# Tuning a minibinder against a DNA alkylation repair enzyme

The target is a DNA alkylation repair enzyme from Haliscomenobacter.

Target sequence: MFLVEPYIHKLENLYREHGNPVFAEGASRYMKYRFPYFGVKTPLRRELAAAFVQEHGLPEGEDLKALCRACFDAEYRDIHYFVGDALRKKIKSLDVSFLDVFEELIGVNSWWDSVDFLAPKLVGGLFLRFPEQIPVYTDRWIESDNFWYQRAAIIFQLGYKEKTDAERLFANVLRRADSKEFFVQKGAGWALREYAKVNPVAVQNFVEGHKLPALTAREALRIIKANA

Starting binder: SEYEVNPEYARNVLALLQEQGDEEAIESHKHAMDLYAEDPESPAQKKFARKFNKFGKKFDANVASFTPEDKADAVDEFSNIADDFFHDFFQ

A model of the two together, with the target as the first chain:
């Protein structure tokens, strides 16, 4: 029987042992004191996570879902990152039902650091395997009152390159083009900038043909202008 | 070295952020330099230094002729360079 609490307790002890208090304070301050940190820098954190999974295993199915939820309910932000660290290379083994879990996590302890690994890495990876699910989730996300879901609907395909659905990207950016929320404007600019690496003409035409926030437009064109 | 943050560029960019009164960008500048200094030889820090120095060189060459719009654009460009670094660093 897998027990979530002892598993997380061991993981917390591991991160506490290797945490740097000075970095922990800096990371917490950078995230506007929304979360405490043990202070494990990302290269070490990923090494520790991999070693922890090798030593203690990683549960499957419903037990893994329970672990993901409990990690995001934990006090320390380093533990929230474990979900991404543990699962980023296991997307091919997860079934479609994990989309519901990752959707839930986008709304828990939300800030840019969690949303930006949940949406493009975990959800985006599952969407590549289950593309019929993209409209099911992202059509309601773009209409959500919670702007973290709006951002997720815009950035989930950041890593798709040539597989990017440009029509969906442009439609979702336009749907929130009147948003005053920095994280939505910035997410839109970021997603367009990434797609411009693949299709700069399409992005340039889109930005020129529509009224976008100044921040969004400048970000979208940054790669295009650097290469001019 | 293009992979080491040029301290003159760092000072000059900070001066603009202070002139503009952009407290978030000032904080981002401090955090980016603090994170850079912790391990300047790592790939994320080297990538940040290269991007920052390229921006800083262009900024220094042109700042005397900046309009208010140019100053706002420069703050945005710096902020994006810092944000890219933070995503690389934390992710």
């Amino acid at each position: 029987m897998f027990l979530v609490e002892p598993y997380i307790h061991k993981l917390e002890n591991l991160y506490r042992e290797h945490g740097n208090p000075v970095f922990a304070e800096g990371a917490s301050r950078y995230m506007k004191y929304r979360f405490p940190y043990f202070g494990v820098k990302t290269p070490l954190r990923r090494e520790l996570a991999a070693a922890f999974v090798q030593e203690h295993g990683l549960p499957e199915g419903e037990d893994l879902k329970a672990l993901c939820r409990a990690c995001f309910d934990a006090e320390y932000r380093d533990i929230h990152y474990f979900v991404g660290d543990a699962l980023r290379k296991k997307i091919k083994s997860l079934d479609v039902s994990f989309l519901d879990v990752f959707e839930e996590l986008i709304g828990v302890n939300s800030w840019w650091d969690s949303v930006d690994f949940l949406a493009p890495k975990l959800v985006g990876g599952l969407f590549l395997r289950f593309p019929e699910q993209i409209p099911v989730y992202t059509d309601r996300w773009i209409e959500s009152d919670n702007f973290w879901y709006q951002r997720a609907a815009i950035i989930f395909q950041l890593g798709y390159k040539e597989k990017t659905d440009a029509e969906r990207l442009f439609a979702n950016v336009l749907r929130r083009a009147d948003s005053k929320e920095f994280f939505v404007q910035k997410g839109a600019g970021w997603a367009l900038r990434e797609y411009a690496k693949v299709n700069p003409v399409a992005v340039q035409n889109f930005v020129e043909g529509h009224k976008l926030p100044a921040l969004t437009a400048r970000e979208a064109l940054r790669i295009i202008k650097a290469n001019a | 070295s293009e992979y080491e943050v040029n301290p003159e560029y760092a000072r000059n960019v900070l001066a603009l952020l202070q002139e503009q009164g952009d407290e978030e960008a000032i904080e981002s500048h401090k955090h980016a330099m603090d994170l850079y200094a912790e391990d300047p030889e790592s790939p994320a820090q080297k990538k940040f230094a290269r991007k920052f120095n390229k921006f800083g060189k262009k900024f220094d060459a042109n700042v005397a002729s900046f309009t208010p719009e140019d100053k706002a654009d420069a703050v945005d460009e710096f902020s994006n360079i810092a944000d890219d670094f933070f995503h690389d660093f934390f992710q």

Every structure here, and every verdict on whether a mutation helps, hurts or preserves binding, is computed rather than measured.

## 1. What does p.His87Ile do in the binder's helix 4?

Prediction: It is expected to hurt binding and is dropped. His87 rests against the target's Trp112, Asp116 and Trp190 and hydrogen-bonds to Asp116. The mutant cannot be placed reliably, but losing a ring that both packs and hydrogen-bonds is a likely cause.

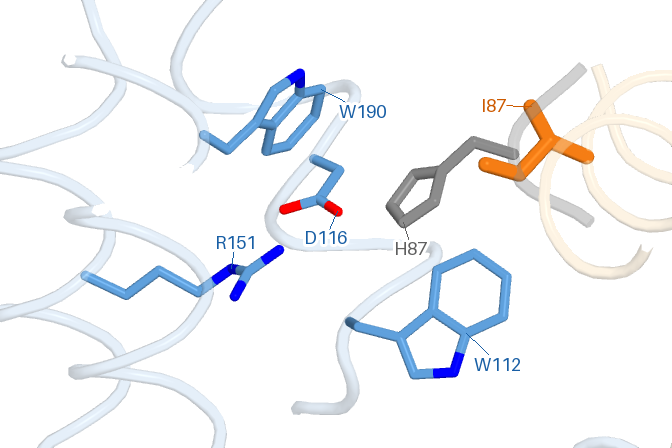
p.His87Ile, with the old side chain gray, the new one orange, and target Trp112, Asp116 and Trp190 blue. The close-ups each come from a single predicted structure, whose polar contacts are dashed; the text goes by what most predictions agree on, which may be fewer bonds.

## 2. How does p.Asn80Gln fare in helix 4?

Prediction: Modelled binding holds steady, so Asn80 stays. Asparagine hydrogen-bonds to target Lys186 and Glu219 and leans on Arg222. The longer glutamine packs and hydrogen-bonds with target Arg193 instead, apparently an even trade.

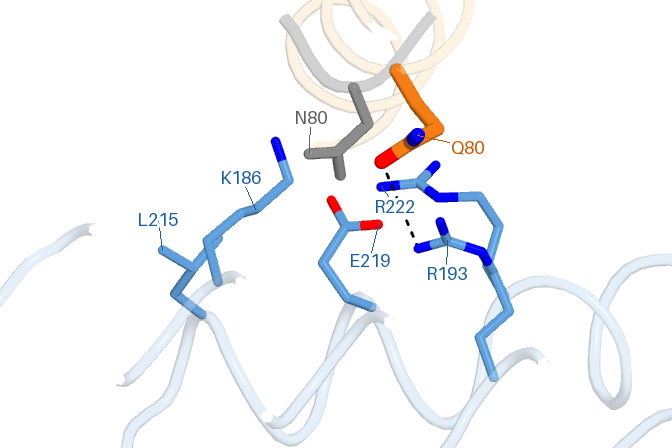
p.Asn80Gln with target Lys186, Arg193, Glu219 and Arg222.

## 3. What follows from p.Glu77Asp in helix 4?

Prediction: Binding is expected to stay about the same, and Glu77 remains. Glutamate only grazes target Arg222, whereas aspartate forms a salt bridge with it. An added charge pair need not bring a net gain.

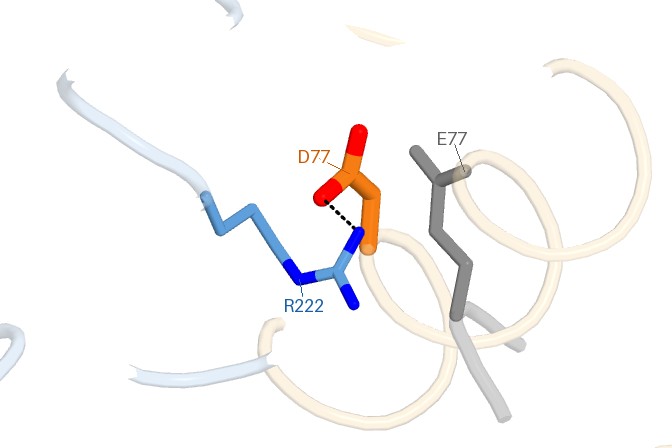
p.Glu77Asp beside target Arg222.

## 4. What happens with p.Phe86Leu in helix 4?

Prediction: The mutation is predicted to weaken binding and is set aside. Phe86 lies against target Tyr30 and Trp112. Leucine's contacts are too uncertain to describe, but these aromatic neighbours probably favor a broad, flat ring.

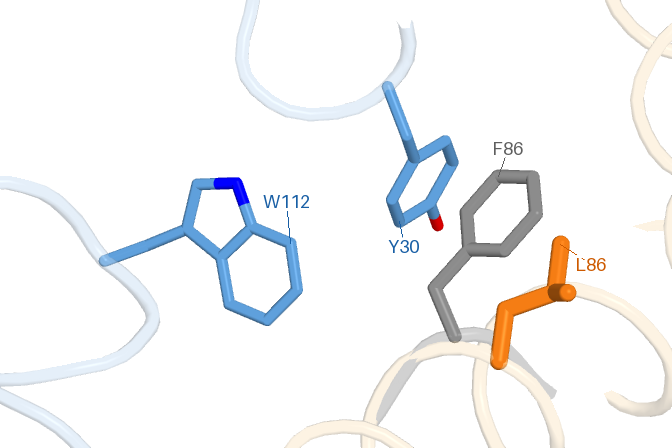
p.Phe86Leu with target Tyr30 and Trp112.

## 5. What does p.Asp76Ser do in helix 4?

Prediction: The modelled interface improves greatly, making this the best design so far. Serine gives up aspartate's salt bridge to target Arg218, still packs against that residue, and hydrogen-bonds to target Glu219. A small, neutral hydroxyl plausibly suits this acidic neighbour better than another negative charge.

Elsewhere, binder Glu69 and Asp73 gain salt bridges to target Lys225, and binder Ala72 settles against Arg218.

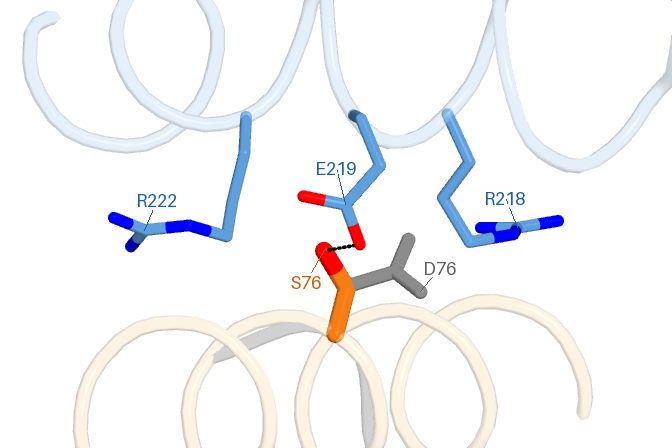
p.Asp76Ser with target Arg218, Glu219 and Arg222, the old binder overlaid on the new pose.

## 6. How does p.Asp34Tyr fare in helix 2?

Prediction: It is expected to hurt badly, so Asp34 stays. Aspartate has no lasting target contact here, and tyrosine merely brushes target Val22. Binder Glu27, Ala72 and Glu77 lose their respective contacts with target Lys32, Arg218 and Arg222. The bulky ring may shift the binder, though local contacts do not explain the result.

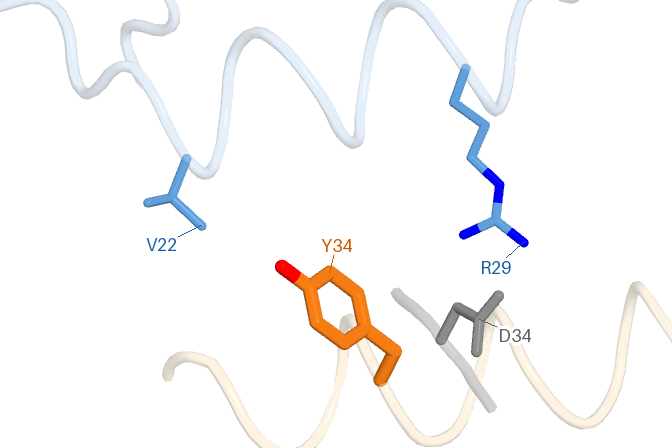
p.Asp34Tyr with target Val22 and Arg29.

## 7. What about p.Ala72Pro in helix 4?

Prediction: The modelled interface deteriorates sharply, and Ala72 is retained. Alanine sits against target Arg218, which proline scarcely reaches. Binder Glu69 also loses target Lys225, and binder Glu77 loses target Arg222. Proline lacks a backbone amide hydrogen and probably distorts the helix.

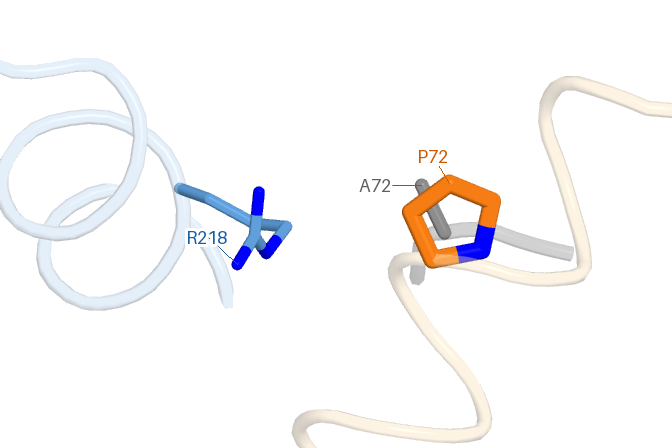
p.Ala72Pro beside target Arg218.

## 8. What does p.Asp83His change in helix 4?

Prediction: It is predicted to impair binding severely and is discarded. Asp83 forms a salt bridge with target Lys186. No dependable arrangement emerges for the mutant, but histidine cannot supply the negative charge this site seems to need.

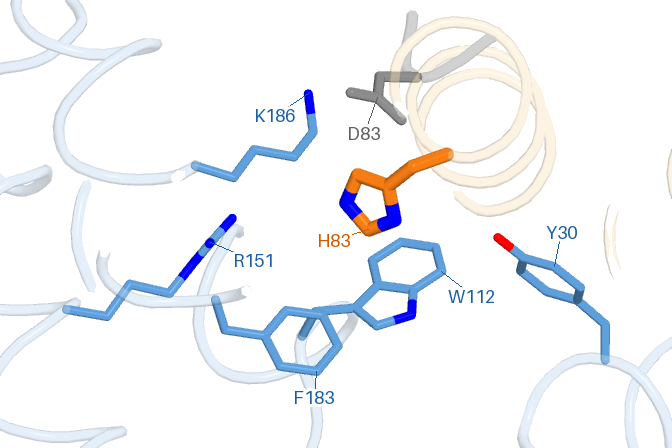
p.Asp83His with target Arg151, Phe183 and Lys186.

## 9. How does p.Gln91Ile affect the binder's tail?

Prediction: It is expected to help, and Ile91 is carried forward. The backbone hydrogen bond to target Arg46 persists, while isoleucine adds packing against target Tyr81, Asp113, Asp116 and Phe117. A branched hydrophobic side chain seems to fit this partly aromatic patch better than a polar amide.

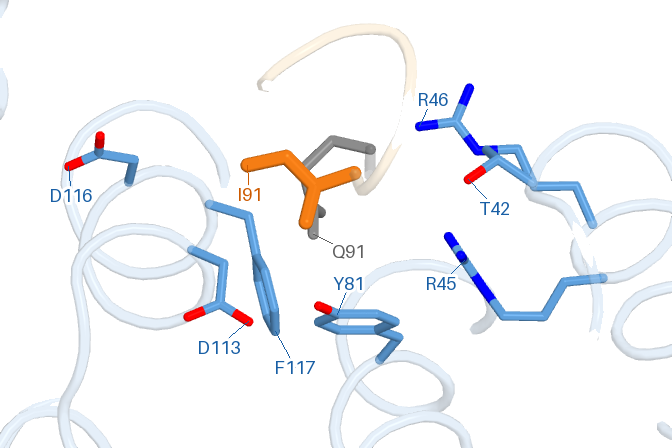
p.Gln91Ile with target Arg46, Tyr81, Asp113, Asp116 and Phe117.

## 10. What happens with p.Glu24Arg in helix 2?

Prediction: The charge reversal is predicted to strengthen binding and joins the best design so far. Glutamate makes no consistent contact, whereas arginine reaches target Phe182. Its long chain and flat, positive tip may suit the aromatic ring.

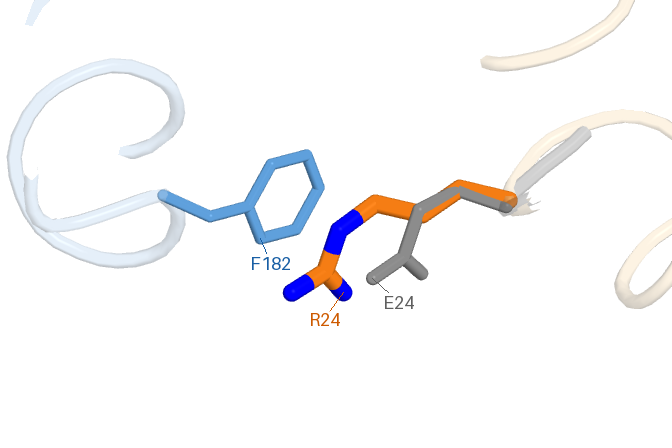
p.Glu24Arg beside target Phe182.

## 11. How does p.Phe86Ile fare in helix 4?

Prediction: The modelled interface deteriorates, so Phe86 stays. Isoleucine keeps contact with target Tyr30 but loses Trp112. Binder His87 and Asp39 also part from target Asp116 and Lys41, respectively, although binder Leu35 gains target Phe23. Together with the leucine mutant, this suggests that hydrophobicity alone cannot replace the ring.

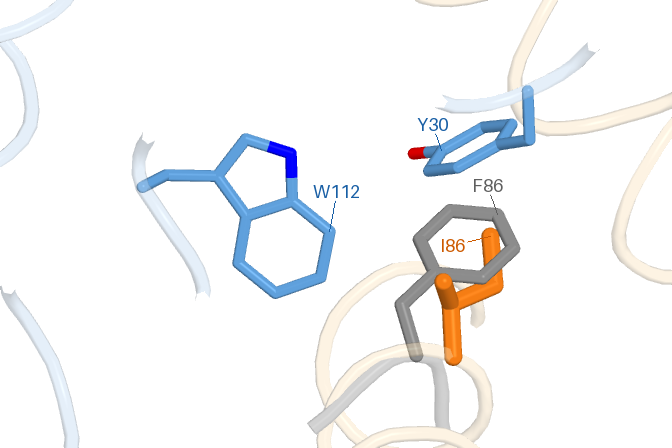
p.Phe86Ile with target Tyr30 and Trp112.

## 12. What do p.His31Leu in helix 2 and p.Asn80Asp in helix 4 do together?

Prediction: The pair is predicted to weaken binding greatly, and neither is kept. Leu31 retains histidine's packing against target Tyr30 and adds Arg29. Asp80 forms a salt bridge with target Arg222 but loses the hydrogen bond to Glu219.

Despite gains elsewhere, binder Glu69, Asp73 and Ser76 lose interactions with target Arg218. That may explain the decline, but neither mutation can be blamed alone.

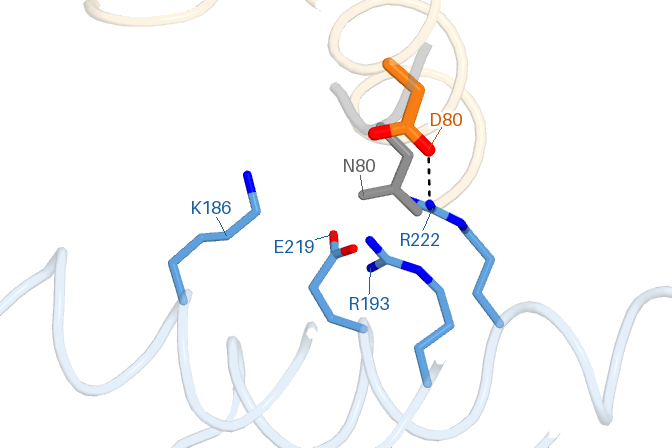
p.Asn80Asp with target Lys186, Arg193, Glu219 and Arg222.

## 13. What about p.Glu69Asp in helix 4?

Prediction: The modelled interface is essentially unchanged, and Glu69 remains. Either acid forms salt bridges with target Arg218 and Lys225, whose flexible side chains probably absorb the difference in length.

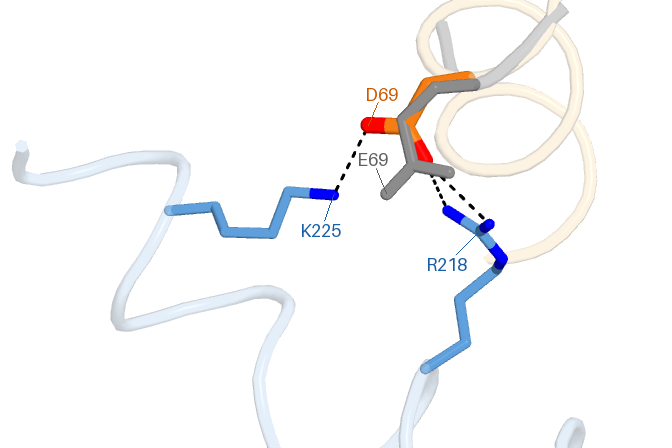
p.Glu69Asp with target Arg218 and Lys225.

## 14. What does p.Asn80Tyr do in helix 4?

Prediction: Binding is expected to change little, so Asn80 stays. Tyrosine exchanges contacts with target Glu219 and Arg222 for packing against Arg193 and a hydrogen bond to Glu194. Binder Glu77 gains salt bridges to target Arg193 and Arg222. As with glutamine, this polar surface seems to offer alternative partners.

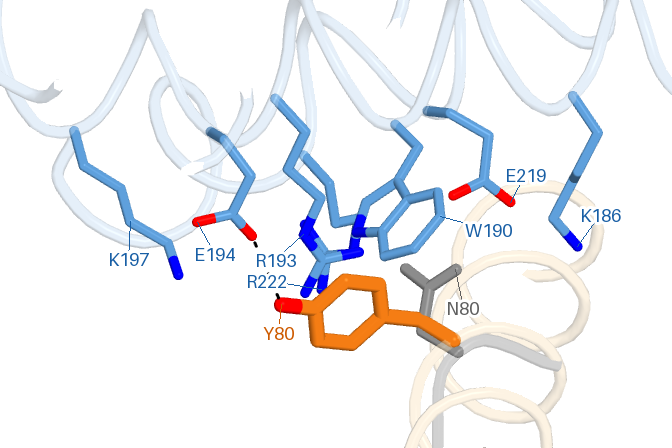
p.Asn80Tyr with target Arg193, Glu194, Glu219 and Arg222.

## 15. How does p.Glu38Gln fare in helix 2?

Prediction: It is predicted to leave binding much as it was and is not adopted. Glutamate skims target Val22, Phe23, Gly26 and Lys41. Glutamine rests more firmly on Phe23, without evident benefit.

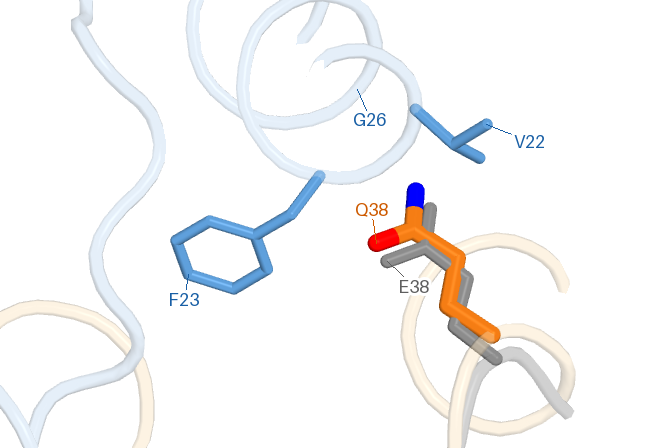
p.Glu38Gln with target Val22, Phe23 and Gly26.

## 16. What follows from p.Ser76Trp in helix 4?

Prediction: It is expected to hurt considerably, and Ser76 is retained. Tryptophan lies against target Leu215 and Arg218 but forfeits serine's hydrogen bond to Glu219. Target Arg222 loses contact with binder Asn80 and pairs with binder Glu77. Alongside the aspartate result, this suggests a preference for a small, uncharged, polar residue.

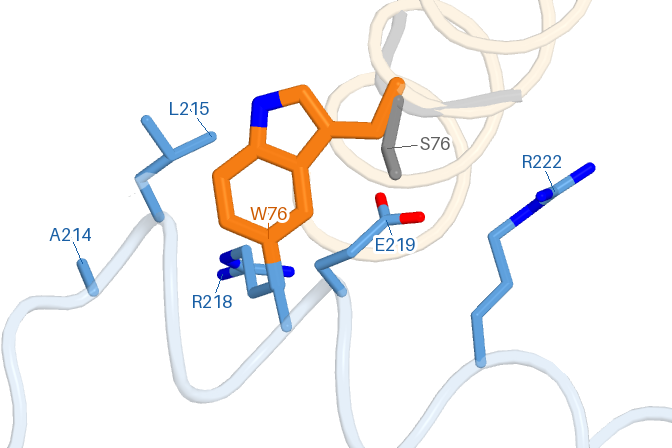
p.Ser76Trp with target Leu215, Arg218, Glu219 and Arg222.

## 17. How do p.Asp73Ser and p.Phe90Ile combine in helix 4?

Prediction: The modelled interface deteriorates markedly, and both are dropped. Ser73 loses aspartate's salt bridges to target Arg218 and Lys225. Ile90 keeps backbone hydrogen bonds to target Thr42 and Arg45 and touches Met31 and Tyr81, but lacks phenylalanine's contacts with Ala27, Tyr30 and Trp112.

Binder Glu69 and Phe86 also lose target Arg218 and Trp112, respectively. Lost charge, lost packing or both could be responsible.

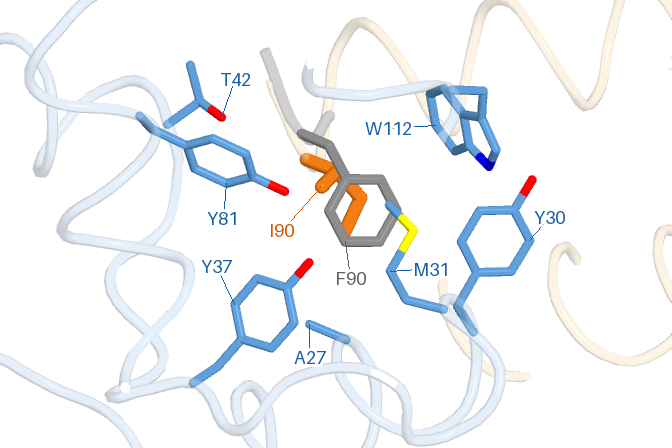
p.Phe90Ile with target Ala27, Tyr30, Met31, Tyr81 and Trp112.

## 18. What do p.Leu35Phe in helix 2 and p.Phe89Leu in helix 4 do together?

Prediction: The pair is predicted to improve binding, and both are kept. Leu35 has no stable target contact in the best design so far, whereas Phe35 spreads across target Phe23, Gly26, Ala27 and Tyr30. Leu89 gives up packing against Phe23 but keeps the backbone hydrogen bond to target Thr42.

Binder Asp34 and Glu38 gain salt bridges to target Arg29 and Lys41, respectively, while binder His87 stops packing against target Asp116. A ring may cover the Phe23 patch better from helix 2, though neither mutation is tested alone.

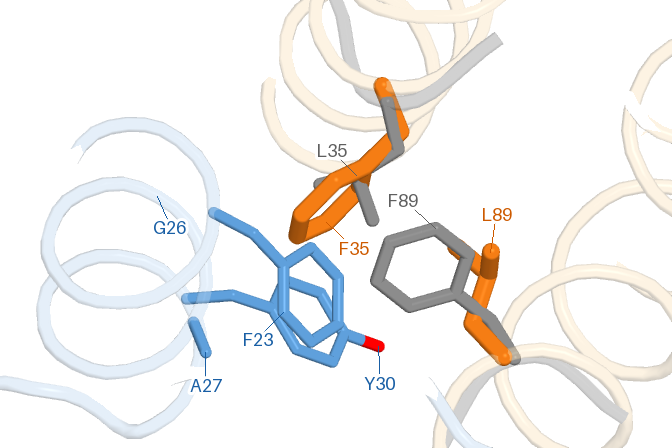
p.Leu35Phe and p.Phe89Leu with target Phe23, Gly26, Ala27 and Tyr30.

## What this target wants from a binder

The best design overall carries p.Glu24Arg, p.Leu35Phe, p.Asp76Ser, p.Phe89Leu and p.Gln91Ile. Its interface is modelled with confidence, and it is predicted to bind far better than the starting binder.

Final sequence: SEYEVNPEYARNVLALLQEQGDERAIESHKHAMDFYAEDPESPAQKKFARKFNKFGKKFDANVASFTPEDKADAVSEFSNIADDFFHDLFI

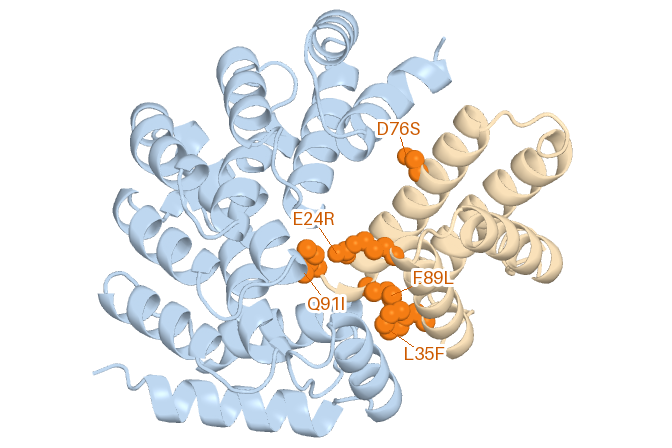
The final complex, with the target pale blue, the binder pale orange and side chains that differ from the start as orange spheres.

The predictions favor a binder anchored by the end of helix 4: an acid at 83 for target Lys186, an aromatic ring at 86 for target Tyr30 and Trp112, and histidine at 87 for target Asp116 and the nearby tryptophans. Binder Phe90 packs broadly, though its contribution is never isolated, and hydrophobic Ile91 extends the contact.

Earlier in that helix, the favored design places acids at 69 and 73 opposite target Arg218 and Lys225, and a small, neutral hydrogen-bonding residue at 76 beside target Glu219. Position 80 tolerates asparagine, glutamine or tyrosine. On helix 2, the predictions favor arginine at 24 and phenylalanine at 35, the latter paired with leucine at 89.

They argue against proline at 72, aspartate or tryptophan at 76, tyrosine at 34, removing the charge at 83, and replacing the rings at 86 or 87 with aliphatic side chains.